Scientist: The target is small ribosomal subunit protein uS17c from Ochrophyta: MAKKQRIGVVVSDKAEKTVTVAIKIRYQHPKYLKTLTKIKKYLVHDENSSSKIGDIILIEETAPISKRKYWKIKEIISIYQELK

The starting binder is an antibody Fv: VH: EVKLEESGGGLVQPGRSMKLSCVASGFDFNNKVMNWVRQSPEKGLEWIAQIVKIKSVVETYYSDSVKGRFTISRDDSKSSVYLQMKNLRSEDMGIYYCTWAYKNEENWGQGTSVTVSS VL: DVVMTQTPLSLPVSLGDQASISCRSSQSSENLDGVVYLHWYLQKPGQSPKLLIHRISNRASGVPDRFSGSGSGTDFTLKISRVEAEDLGVYFCSQHYMAEQTFGGGTKLELK

Here is the predicted structure of the unmutated complex.
């Protein structure tokens, strides 16, 4: 059985080894049959603290890492980086 | 040197279709975020579509003005992004650029001109 | 719907002048992540736009330090401390919300 994968954007990185990822989800309104969108947020395990706010990431479903964390990072695209 | 080269524009009648291409070179095309943006005298710069592909997962996004008529796609083996435009209207006229952003840089092609005239 | 308003529409200058261009957003410019993706571009005649400033005040690679960006809330400014001939052209601001990007109408920087 293939593990679920999603692309989203990191919107919070304040917790240790955990980021919050926002994903835009399309659905059809059941009454008006019109395509709508909503934002869904997931807690994602970031073992190496390798992602940051604004990164576009591929996440993959996994066995629970904690009670509320069922996703891990697979790949990161960083468009913006801090320059020092 | 990063280079983006658009092609496929020209003169087209309203209601007809046209496919634009963008060929990339000088960077690793894989796992990049690509966009189409158009420019016209009447509406200025307008974002049109985005494609994100990471490994085998693809997400596409469209402005409301083109949703249902335009399709963005990519062929990584050819380092190419495409914009299939169907049911063209006069308001779709303009110069179409492909773009990508990476590590605090943003690259634009030189554009390909689309003229919609009856 | 977000509207980005630039002023002035045209800005005549002499070489060596300081120039200031305003960009105002109709709505808060913060994204879901709390970051403001407010960018500035220069388009020279016959060329595509080129990124100058990203995220309000960060110069893109190769952009001279005479270009600076500032602002907060809905009001943003691009300044050029000493205009050179290569700075002439049309300046655009933009902002991103997730995948969507909205551009201002442009400000033409031209010689008197």
């Amino acid at each position: 059985m293939a593990k679920k994968q999603r692309i989203g954007v990191v919107v919070s990185d304040k917790a240790e080894k955990t980021v919050t990822v926002a994903i835009k989800i399309r659905y059809q309104h059941p009454k008006y049959l019109k395509t709508l969108t909503k934002i869904k947020k997931y807690l994602v395990h970031d073992e190496n603290s390798s992602s940051k706010i604004g990164d576009i990431i591929l996440i993959e479903e996994t066995a629970p890492i904690s009670k509320r964390k069922y996703w891990k990072i697979k790949e990161i695209i960083s468009i913006y980086q801090e320059l020092k | 040197e990063v280079k983006l080269e658009e092609s496929g524009g020209g003169l087209v009648q309203p209601g007809r279709s046209m496919k634009l291409s963008c060929v990339a070179s000088g960077f690793d095309f894989n796992n990049k975020v690509m966009n189409w943006v158009r420019q016209s005298p009447e509406k200025g710069l307008e974002w049109i579509a985005q494609i994100v592909k990471i490994k085998s997962v693809v997400e596409t996004y469209y402005s409301d003005s083109v949703k249902g008529r335009f399709t963005i796609s990519r062929d990584d083996s050819k380092s190419s992004v495409y914009l299939q435009m169907k049911n063209l209207r006069s308001e779709d006229m303009g110069i179409y650029y492909c773009t990508w952003a990476y590590k605090n840089e943003e690259n634009w092609g030189q554009g390909t001109s689309v003229t919609v005239s009856s | 719907d977000v509207v980005m308003t630039q002023t002035p529409l045209s800005l005549p200058v002499s070489l060596g002048d300081q120039a200031s261009i305003s960009c105002r957003s109709s709505q808060s410019s913060e994204n879901l992540d709390g970051v403001v993706y407010l960018h500035w571009y220069l388009q020279k005649p016959g060329q595509s736009p080129k990124l100058l400033i990203h995220r309000i005040s960060n110069r893109a690679s190769g952009v001279p330090d005479r270009f600076s960006g500032s602002g907060s809330g809905t009001d943003f400014t691009l300044k050029i401390s000493r205009v050179e001939a290569e700075d002439l052209g049309v300046y655009f601001c933009s902002q991103h919300y997730m995948a969507e990007q909205t551009f201002g109408g442009g400000t033409k920087l031209e010689l008197k």

Where does it sit?

Colleague: Across the target's strands, around Ile7, Val11, Leu58 and Ile77, and along its tail near Tyr80. H: and L: mark the binder's heavy and light chains, each numbered sequentially; unprefixed residues are the target's. Every structure and binding effect here is a computed estimate, untested by experiment.

Scientist: Does H:I54H with H:V57T favour binding or disfavour it?

Colleague: It strongly disfavours predicted binding, and no reliable pose emerges. In the reference, our best design so far, these CDR-H2 residues share a largely hydrophobic patch. H:Ile54 lies against Ile7, Ile57, Leu58, Glu75 and Ile77, and H:Val57 against Gln5, Ile7 and Leu58. Polar replacements plausibly suit it poorly, though either could be responsible.

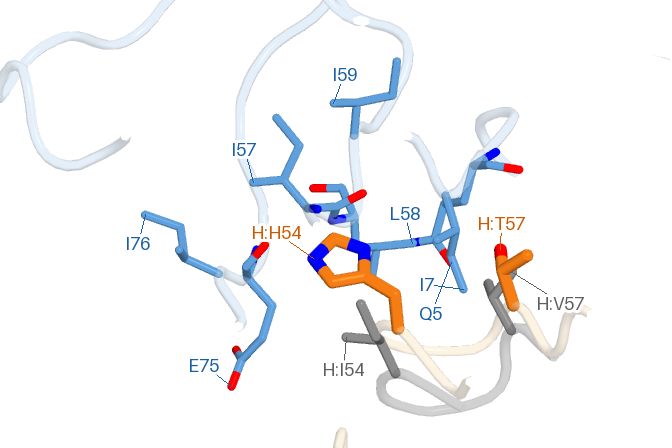
H:I54H and H:V57T overlaid on the reference pose near Ile7, Leu58 and Glu75, with old side chains gray, new ones orange and target residues blue. Each close-up shows one of several predicted models, with close polar atoms joined by dashes; the text counts only contacts that most of the models share.

Scientist: Suppose we introduce L:Y37L and L:E100P. What happens to binding?

Colleague: Predicted binding falls sharply, with no dependable placement. L:Tyr37 in CDR-L1 rests against Tyr80, and leucine lacks its aromatic ring. L:Glu100 has no consistent target contact, but proline could distort CDR-L3.

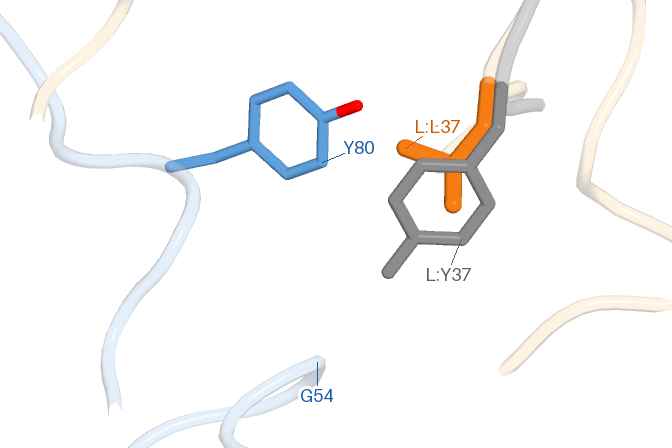
L:Y37L overlaid on the reference pose near Gly54 and Tyr80.

Scientist: What happens when the binder carries H:V52F and L:H39R?

Colleague: Modelled binding deteriorates greatly, and the pose becomes uncertain. H:Val52 in CDR-H2 sits against Ile7, where phenylalanine may be too bulky. L:His39 in CDR-L1 touches and hydrogen-bonds to Tyr80, a fit that long, charged arginine may not reproduce.

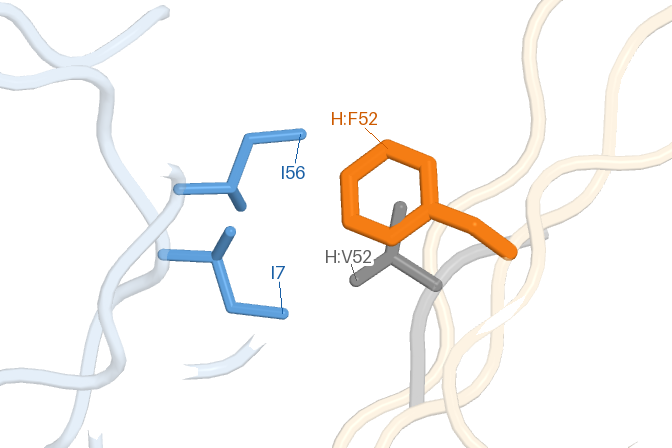
H:V52F beside Ile7 and Ile56.

Scientist: Is weaker binding expected from H:K103Q with L:R55T?

Colleague: Yes, much weaker binding is predicted, without a credible pose. H:Lys103 in CDR-H3 makes a backbone-to-backbone hydrogen bond with Ile79 and leans on Gln81. Glutamine could keep that bond, so the contacts don't clearly implicate it. L:Arg55 in CDR-L2 lies against Tyr80, which threonine may be too short to reach.

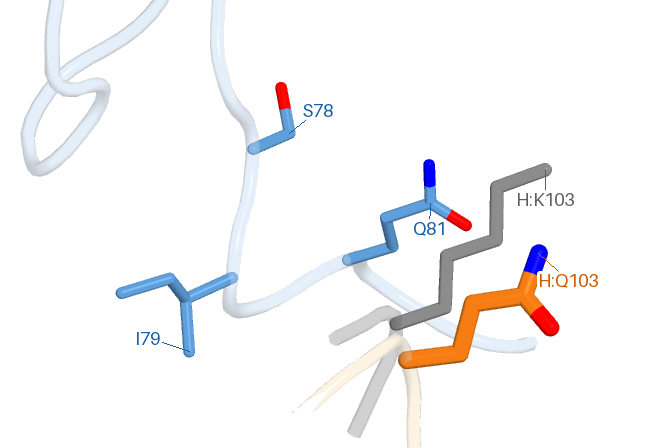
H:K103Q overlaid on the reference pose near Ser78, Ile79 and Gln81.

Scientist: Is the variant with H:V52T and H:K55R worse than the reference?

Colleague: Yes, far worse by prediction, and it cannot be placed reliably. Threonine resembles H:Val52 in shape but would bring a hydroxyl to nonpolar Ile7. H:Lys55, also in CDR-H2, touches Leu58, and arginine retains its charge and long chain. This pair alone can't assign the blame.

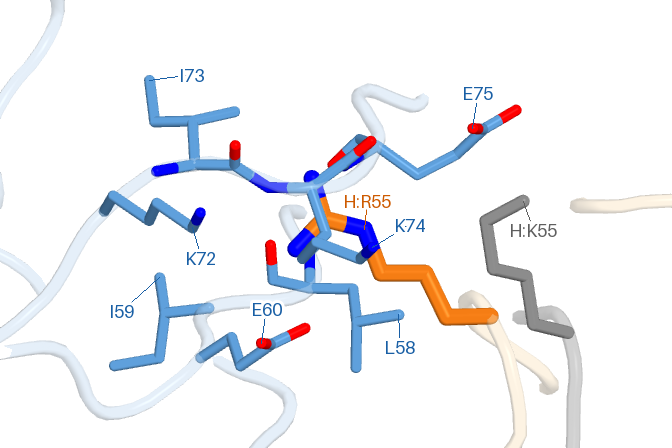
H:K55R overlaid on the reference pose near Leu58, Lys74 and Glu75.

Scientist: Which way does affinity move with H:N31M, L:Y37L and L:E100P?

Colleague: Steeply downward, in the prediction, with the pose unresolved. H:Asn31 in CDR-H1 hydrogen-bonds to Glu75, which methionine's side chain cannot replicate. But the light-chain pair already fares badly without it, so we learn little about methionine.

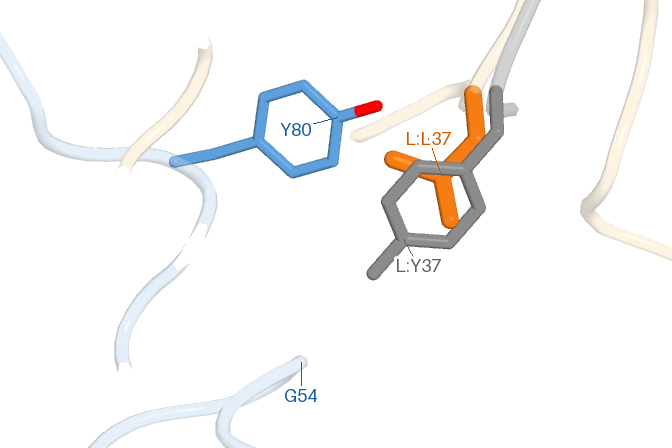
L:Y37L overlaid on the reference pose beside Gly54 and Tyr80.

Scientist: Do H:I54T, H:S56L and H:V57A favour binding or disfavour it?

Colleague: They heavily disfavour modelled binding, leaving no trustworthy pose. H:Ser56 only grazes Gln5, while the other substitutions shrink the side chains covering Ile7 and Leu58. As with histidine and threonine earlier, I suspect lost hydrophobic contact, although leucine's bulk could contribute. The starting design remains the reference.

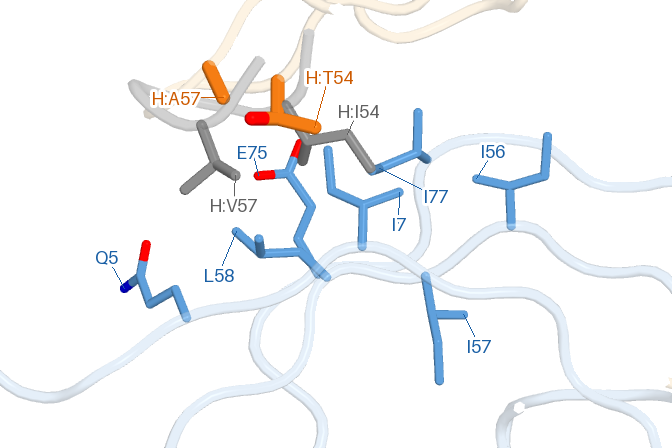
H:I54T and H:V57A near Ile7, Leu58 and Ile77.

Scientist: Say we introduce H:K55R and L:V35I. What does binding do?

Colleague: Predicted binding increases, and this becomes the reference. H:Arg55 keeps lysine's contact with Leu58 and adds a salt bridge to Glu75, though it also approaches positively charged Lys74. In CDR-L1, L:Ile35 settles against Ile53, which the shorter valine only brushes. Either could supply the gain. Arginine is evidently tolerated here, which casts suspicion on H:V52T in the earlier pairing.

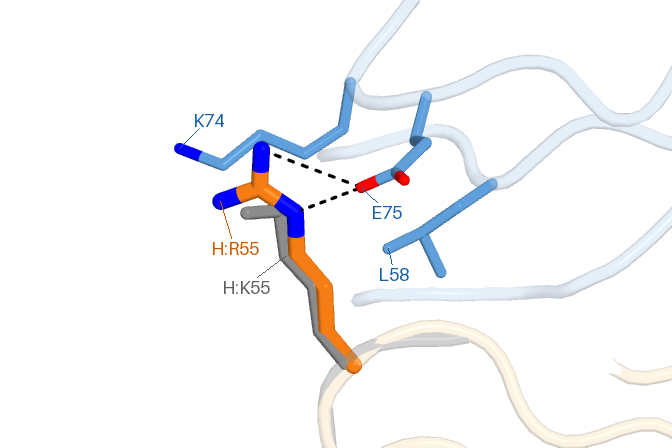
H:K55R with Leu58, Lys74 and Glu75.

Scientist: What happens when that binder carries H:R55Q and L:D33L?

Colleague: Modelled binding deteriorates badly, and the binder adopts a different pose. H:Gln55 meets Gln5, giving up Leu58 and the Glu75 salt bridge. In CDR-L1, L:Asp33 touches Val11, Ile53 and Gly54, whereas leucine meets Val9, Val11 and Ala22. Those hydrophobic contacts look attractive but apparently don't compensate for the rearrangement. Neither substitution is kept.

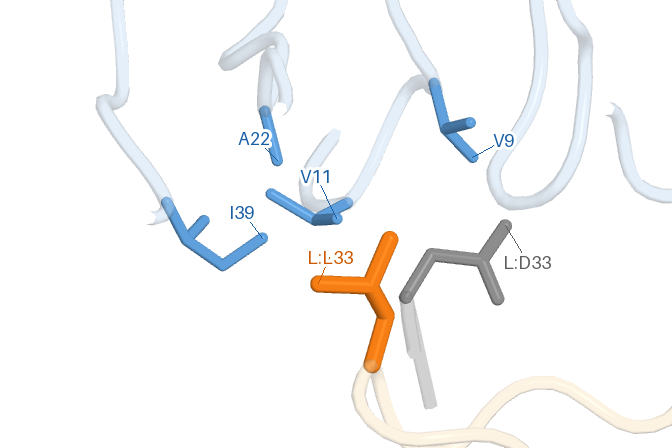
L:D33L near Val9, Val11 and Ala22, with the old binder overlaid on the new pose.

Scientist: Is weaker binding predicted for H:K103Y, L:L32E and L:H39W?

Colleague: Yes, far weaker binding is expected, with no convincing placement. Glutamate would put a charge where L:Leu32 in CDR-L1 meets Ile39. Tryptophan, like arginine before it, may be too large to replace L:His39 beside Tyr80. Tyrosine also alters the residue bonding to Ile79's backbone, so there are several suspects.

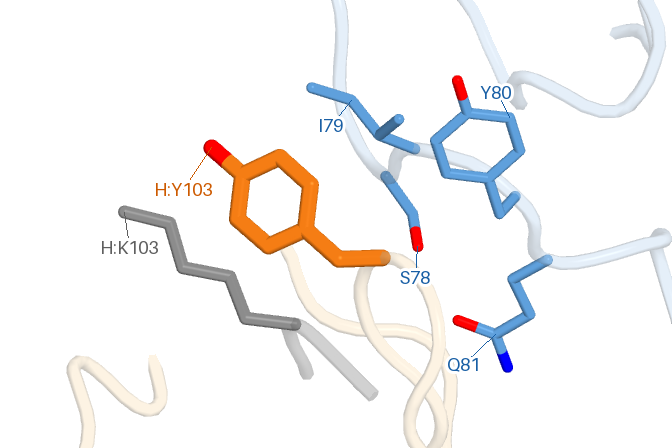
H:K103Y beside Ser78, Ile79, Tyr80 and Gln81.

Scientist: Is the variant with L:L32N and L:I35P worse than the reference?

Colleague: No, it's predicted to be better, and becomes the new reference. L:Asn32 gives up leucine's contact with Ile39, so that contact seems dispensable. L:Pro35 keeps Ile53 and adds Val11; its nonpolar ring suits both and may steady the loop. CDR-H3 shifts too. H:Lys103 trades its backbone bond to Ile79 for bonds to Ser78, Tyr80 and Gln81, while H:Asn104 loses its Ile79 bond and Tyr80 contact. The gain can't be credited to one substitution.

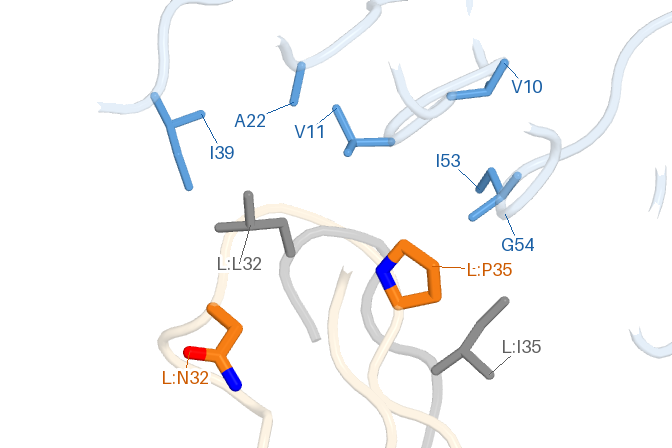
L:I35P and L:L32N near Val11, Ile39 and Ile53.

Scientist: Which way does affinity move with L:G34P, L:P35V and L:Y97D?

Colleague: Far downward, as modelled, so the reference stands. None of the new residues holds a lasting target contact. L:Pro35's contacts with Val11 and Ile53 vanish, as do the faint ones from L:Gly34 to Val11 and from L:Tyr97, in CDR-L3, to Ile39. L:Asp33 also loses a salt bridge it has with Lys41 in the reference. H:Asn104 gains contact with Gln81, but replacing flexible glycine with proline may reshape CDR-L1 unhelpfully.

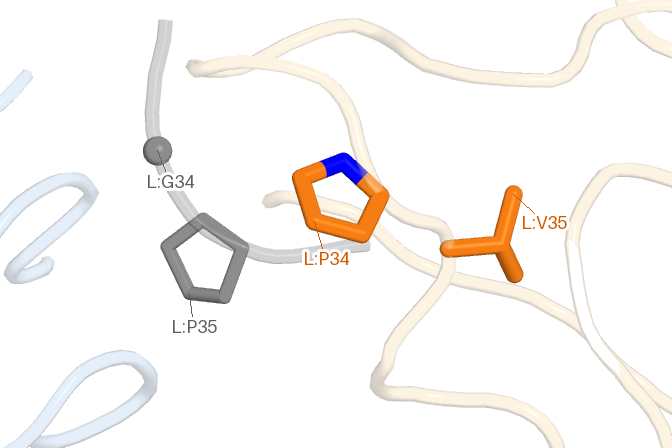
L:P35V and L:G34P, with the old binder overlaid on the new pose and no target residue close enough to draw.

Scientist: Do L:G34T and L:Y37R favour binding or disfavour it?

Colleague: Neither, it seems: predicted binding is about level, and the reference is unchanged. L:Thr34 contacts Val11 more fully than glycine. L:Tyr37 hydrogen-bonds to Ile53's backbone in this reference, and arginine keeps that bond and adds one to Tyr80's backbone. Elsewhere, L:Leu51 and L:His54 lose interactions with Tyr80 while contacts around Gln81 reshuffle, so gains and losses may cancel. An aromatic ring at L:37 apparently isn't essential; reach and hydrogen bonding, which leucine lacks, may matter more.

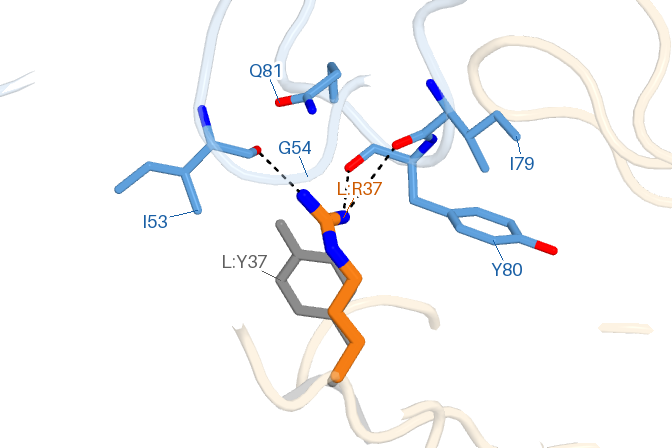
L:Y37R near Ile53, Gly54 and Tyr80.

Scientist: Suppose we introduce H:V52P, H:K103E and L:E100I. What happens to binding?

Colleague: Computed binding drops severely, and no pose is dependable. L:Glu100 forms a salt bridge with Lys24 in the reference, which isoleucine cannot. Proline could bend CDR-H2 where H:Val52 meets Ile7, and glutamate reverses the charge of H:Lys103, which lies along the tail against Gln81. Any of these might be responsible.

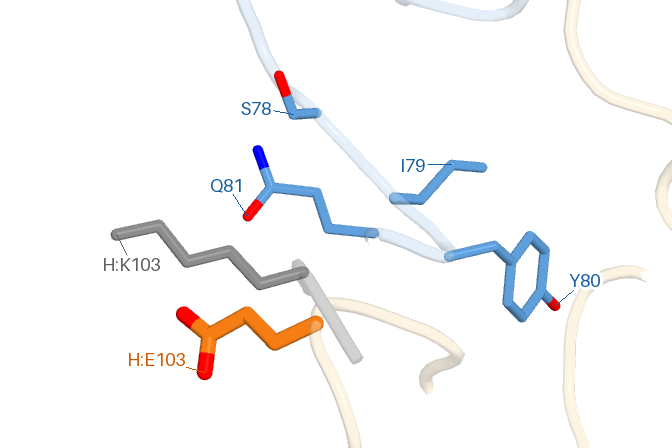
H:K103E overlaid on the reference pose beside Ser78, Tyr80 and Gln81.

Scientist: What happens when the binder carries H:K32F, H:V58I and H:A101S?

Colleague: Predicted binding improves, making this the reference. In CDR-H3, H:Ser101 sits against Ile79, which alanine only skims. In CDR-H1, H:Phe32 grazes Ile77, whereas lysine has no consistent contact. H:Ile58 touches Ile7 as lightly as valine does. These modest changes hardly explain the gain, but neighbours add contacts: H:Val33 with Ile77, H:Ile54 with Ile56, and H:Arg55 with Glu75. The loops may seat better, even though H:Lys103 loses its backbone bonds to Tyr80 and Gln81.

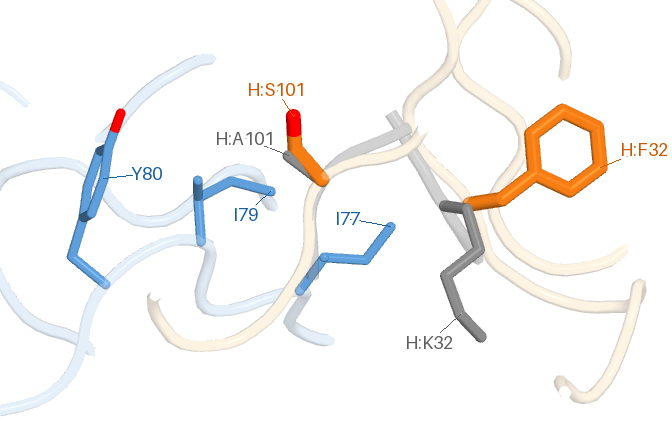
H:A101S and H:K32F near Ile77, Ile79 and Tyr80.

Scientist: Is weaker binding expected from H:N31I with L:R55Y?

Colleague: Yes, much weaker binding is predicted. H:Ile31 keeps asparagine's contact with Ile77 but loses the hydrogen bond to Glu75. L:Arg55 lies against Tyr80 and forms a salt bridge with Glu82, whereas tyrosine only brushes Tyr80. CDR-L1 gains contacts with Gly54, but H:Ile54 loses Ile56. Both substitutions remove a partner for a target glutamate, which plausibly explains the decline.

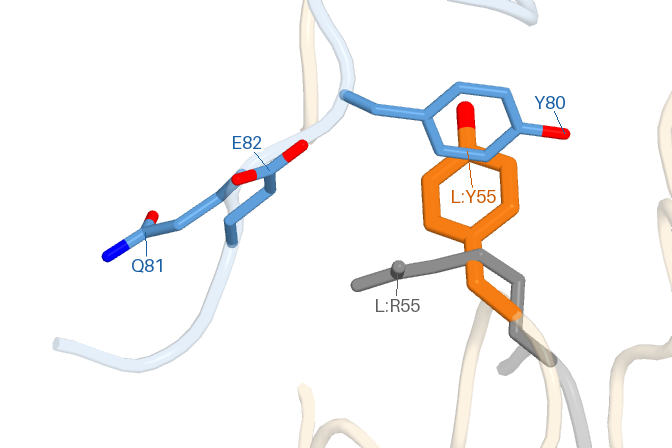
L:R55Y beside Tyr80, Gln81 and Glu82.

Scientist: Which design comes out best overall?

Colleague: The one carrying H:K32F, H:K55R, H:V58I, H:A101S, L:L32N and L:V35P relative to the start. Its predicted binding is far better, and its interface is modelled with confidence. Its sequence is: VH: EVKLEESGGGLVQPGRSMKLSCVASGFDFNNFVMNWVRQSPEKGLEWIAQIVKIRSVIETYYSDSVKGRFTISRDDSKSSVYLQMKNLRSEDMGIYYCTWSYKNEENWGQGTSVTVSS VL: DVVMTQTPLSLPVSLGDQASISCRSSQSSENNDGPVYLHWYLQKPGQSPKLLIHRISNRASGVPDRFSGSGSGTDFTLKISRVEAEDLGVYFCSQHYMAEQTFGGGTKLELK

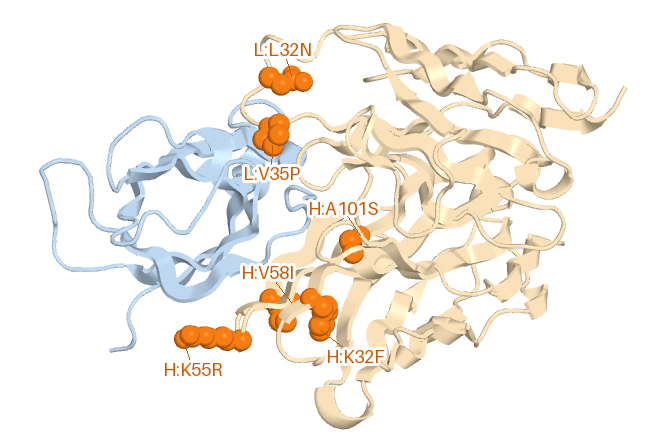
The whole final complex, with the target pale blue, the binder pale orange and side chains that differ from the start as orange spheres.

Scientist: So what does this target want from a binder?

Colleague: The predictions favour aliphatic side chains over Ile7, Leu58 and Ile77, supplied by H:Val33, H:Val52, H:Ile54 and H:Val57, and a compact nonpolar residue such as L:Pro35 against Val11 and Ile53. Along the tail, they favour a small residue at H:101, backbone hydrogen bonds from H:Lys103 and H:Asn104, and L:Tyr37, L:His39, L:His54 and L:Arg55 around Tyr80, with arginine apparently tolerated at L:37.

They also favour complementary partners for the target's charges: H:Asn31 and H:Arg55 for Glu75, L:Arg55 for Glu82, L:Asp33 for Lys41 and L:Glu100 for Lys24. They argue against shrinking the CDR-H2 hydrophobic residues or making them polar, crowding H:52 or L:39, and trading those polar partners for hydrophobic ones. Since every variant combines substitutions, these single-position preferences remain inferences.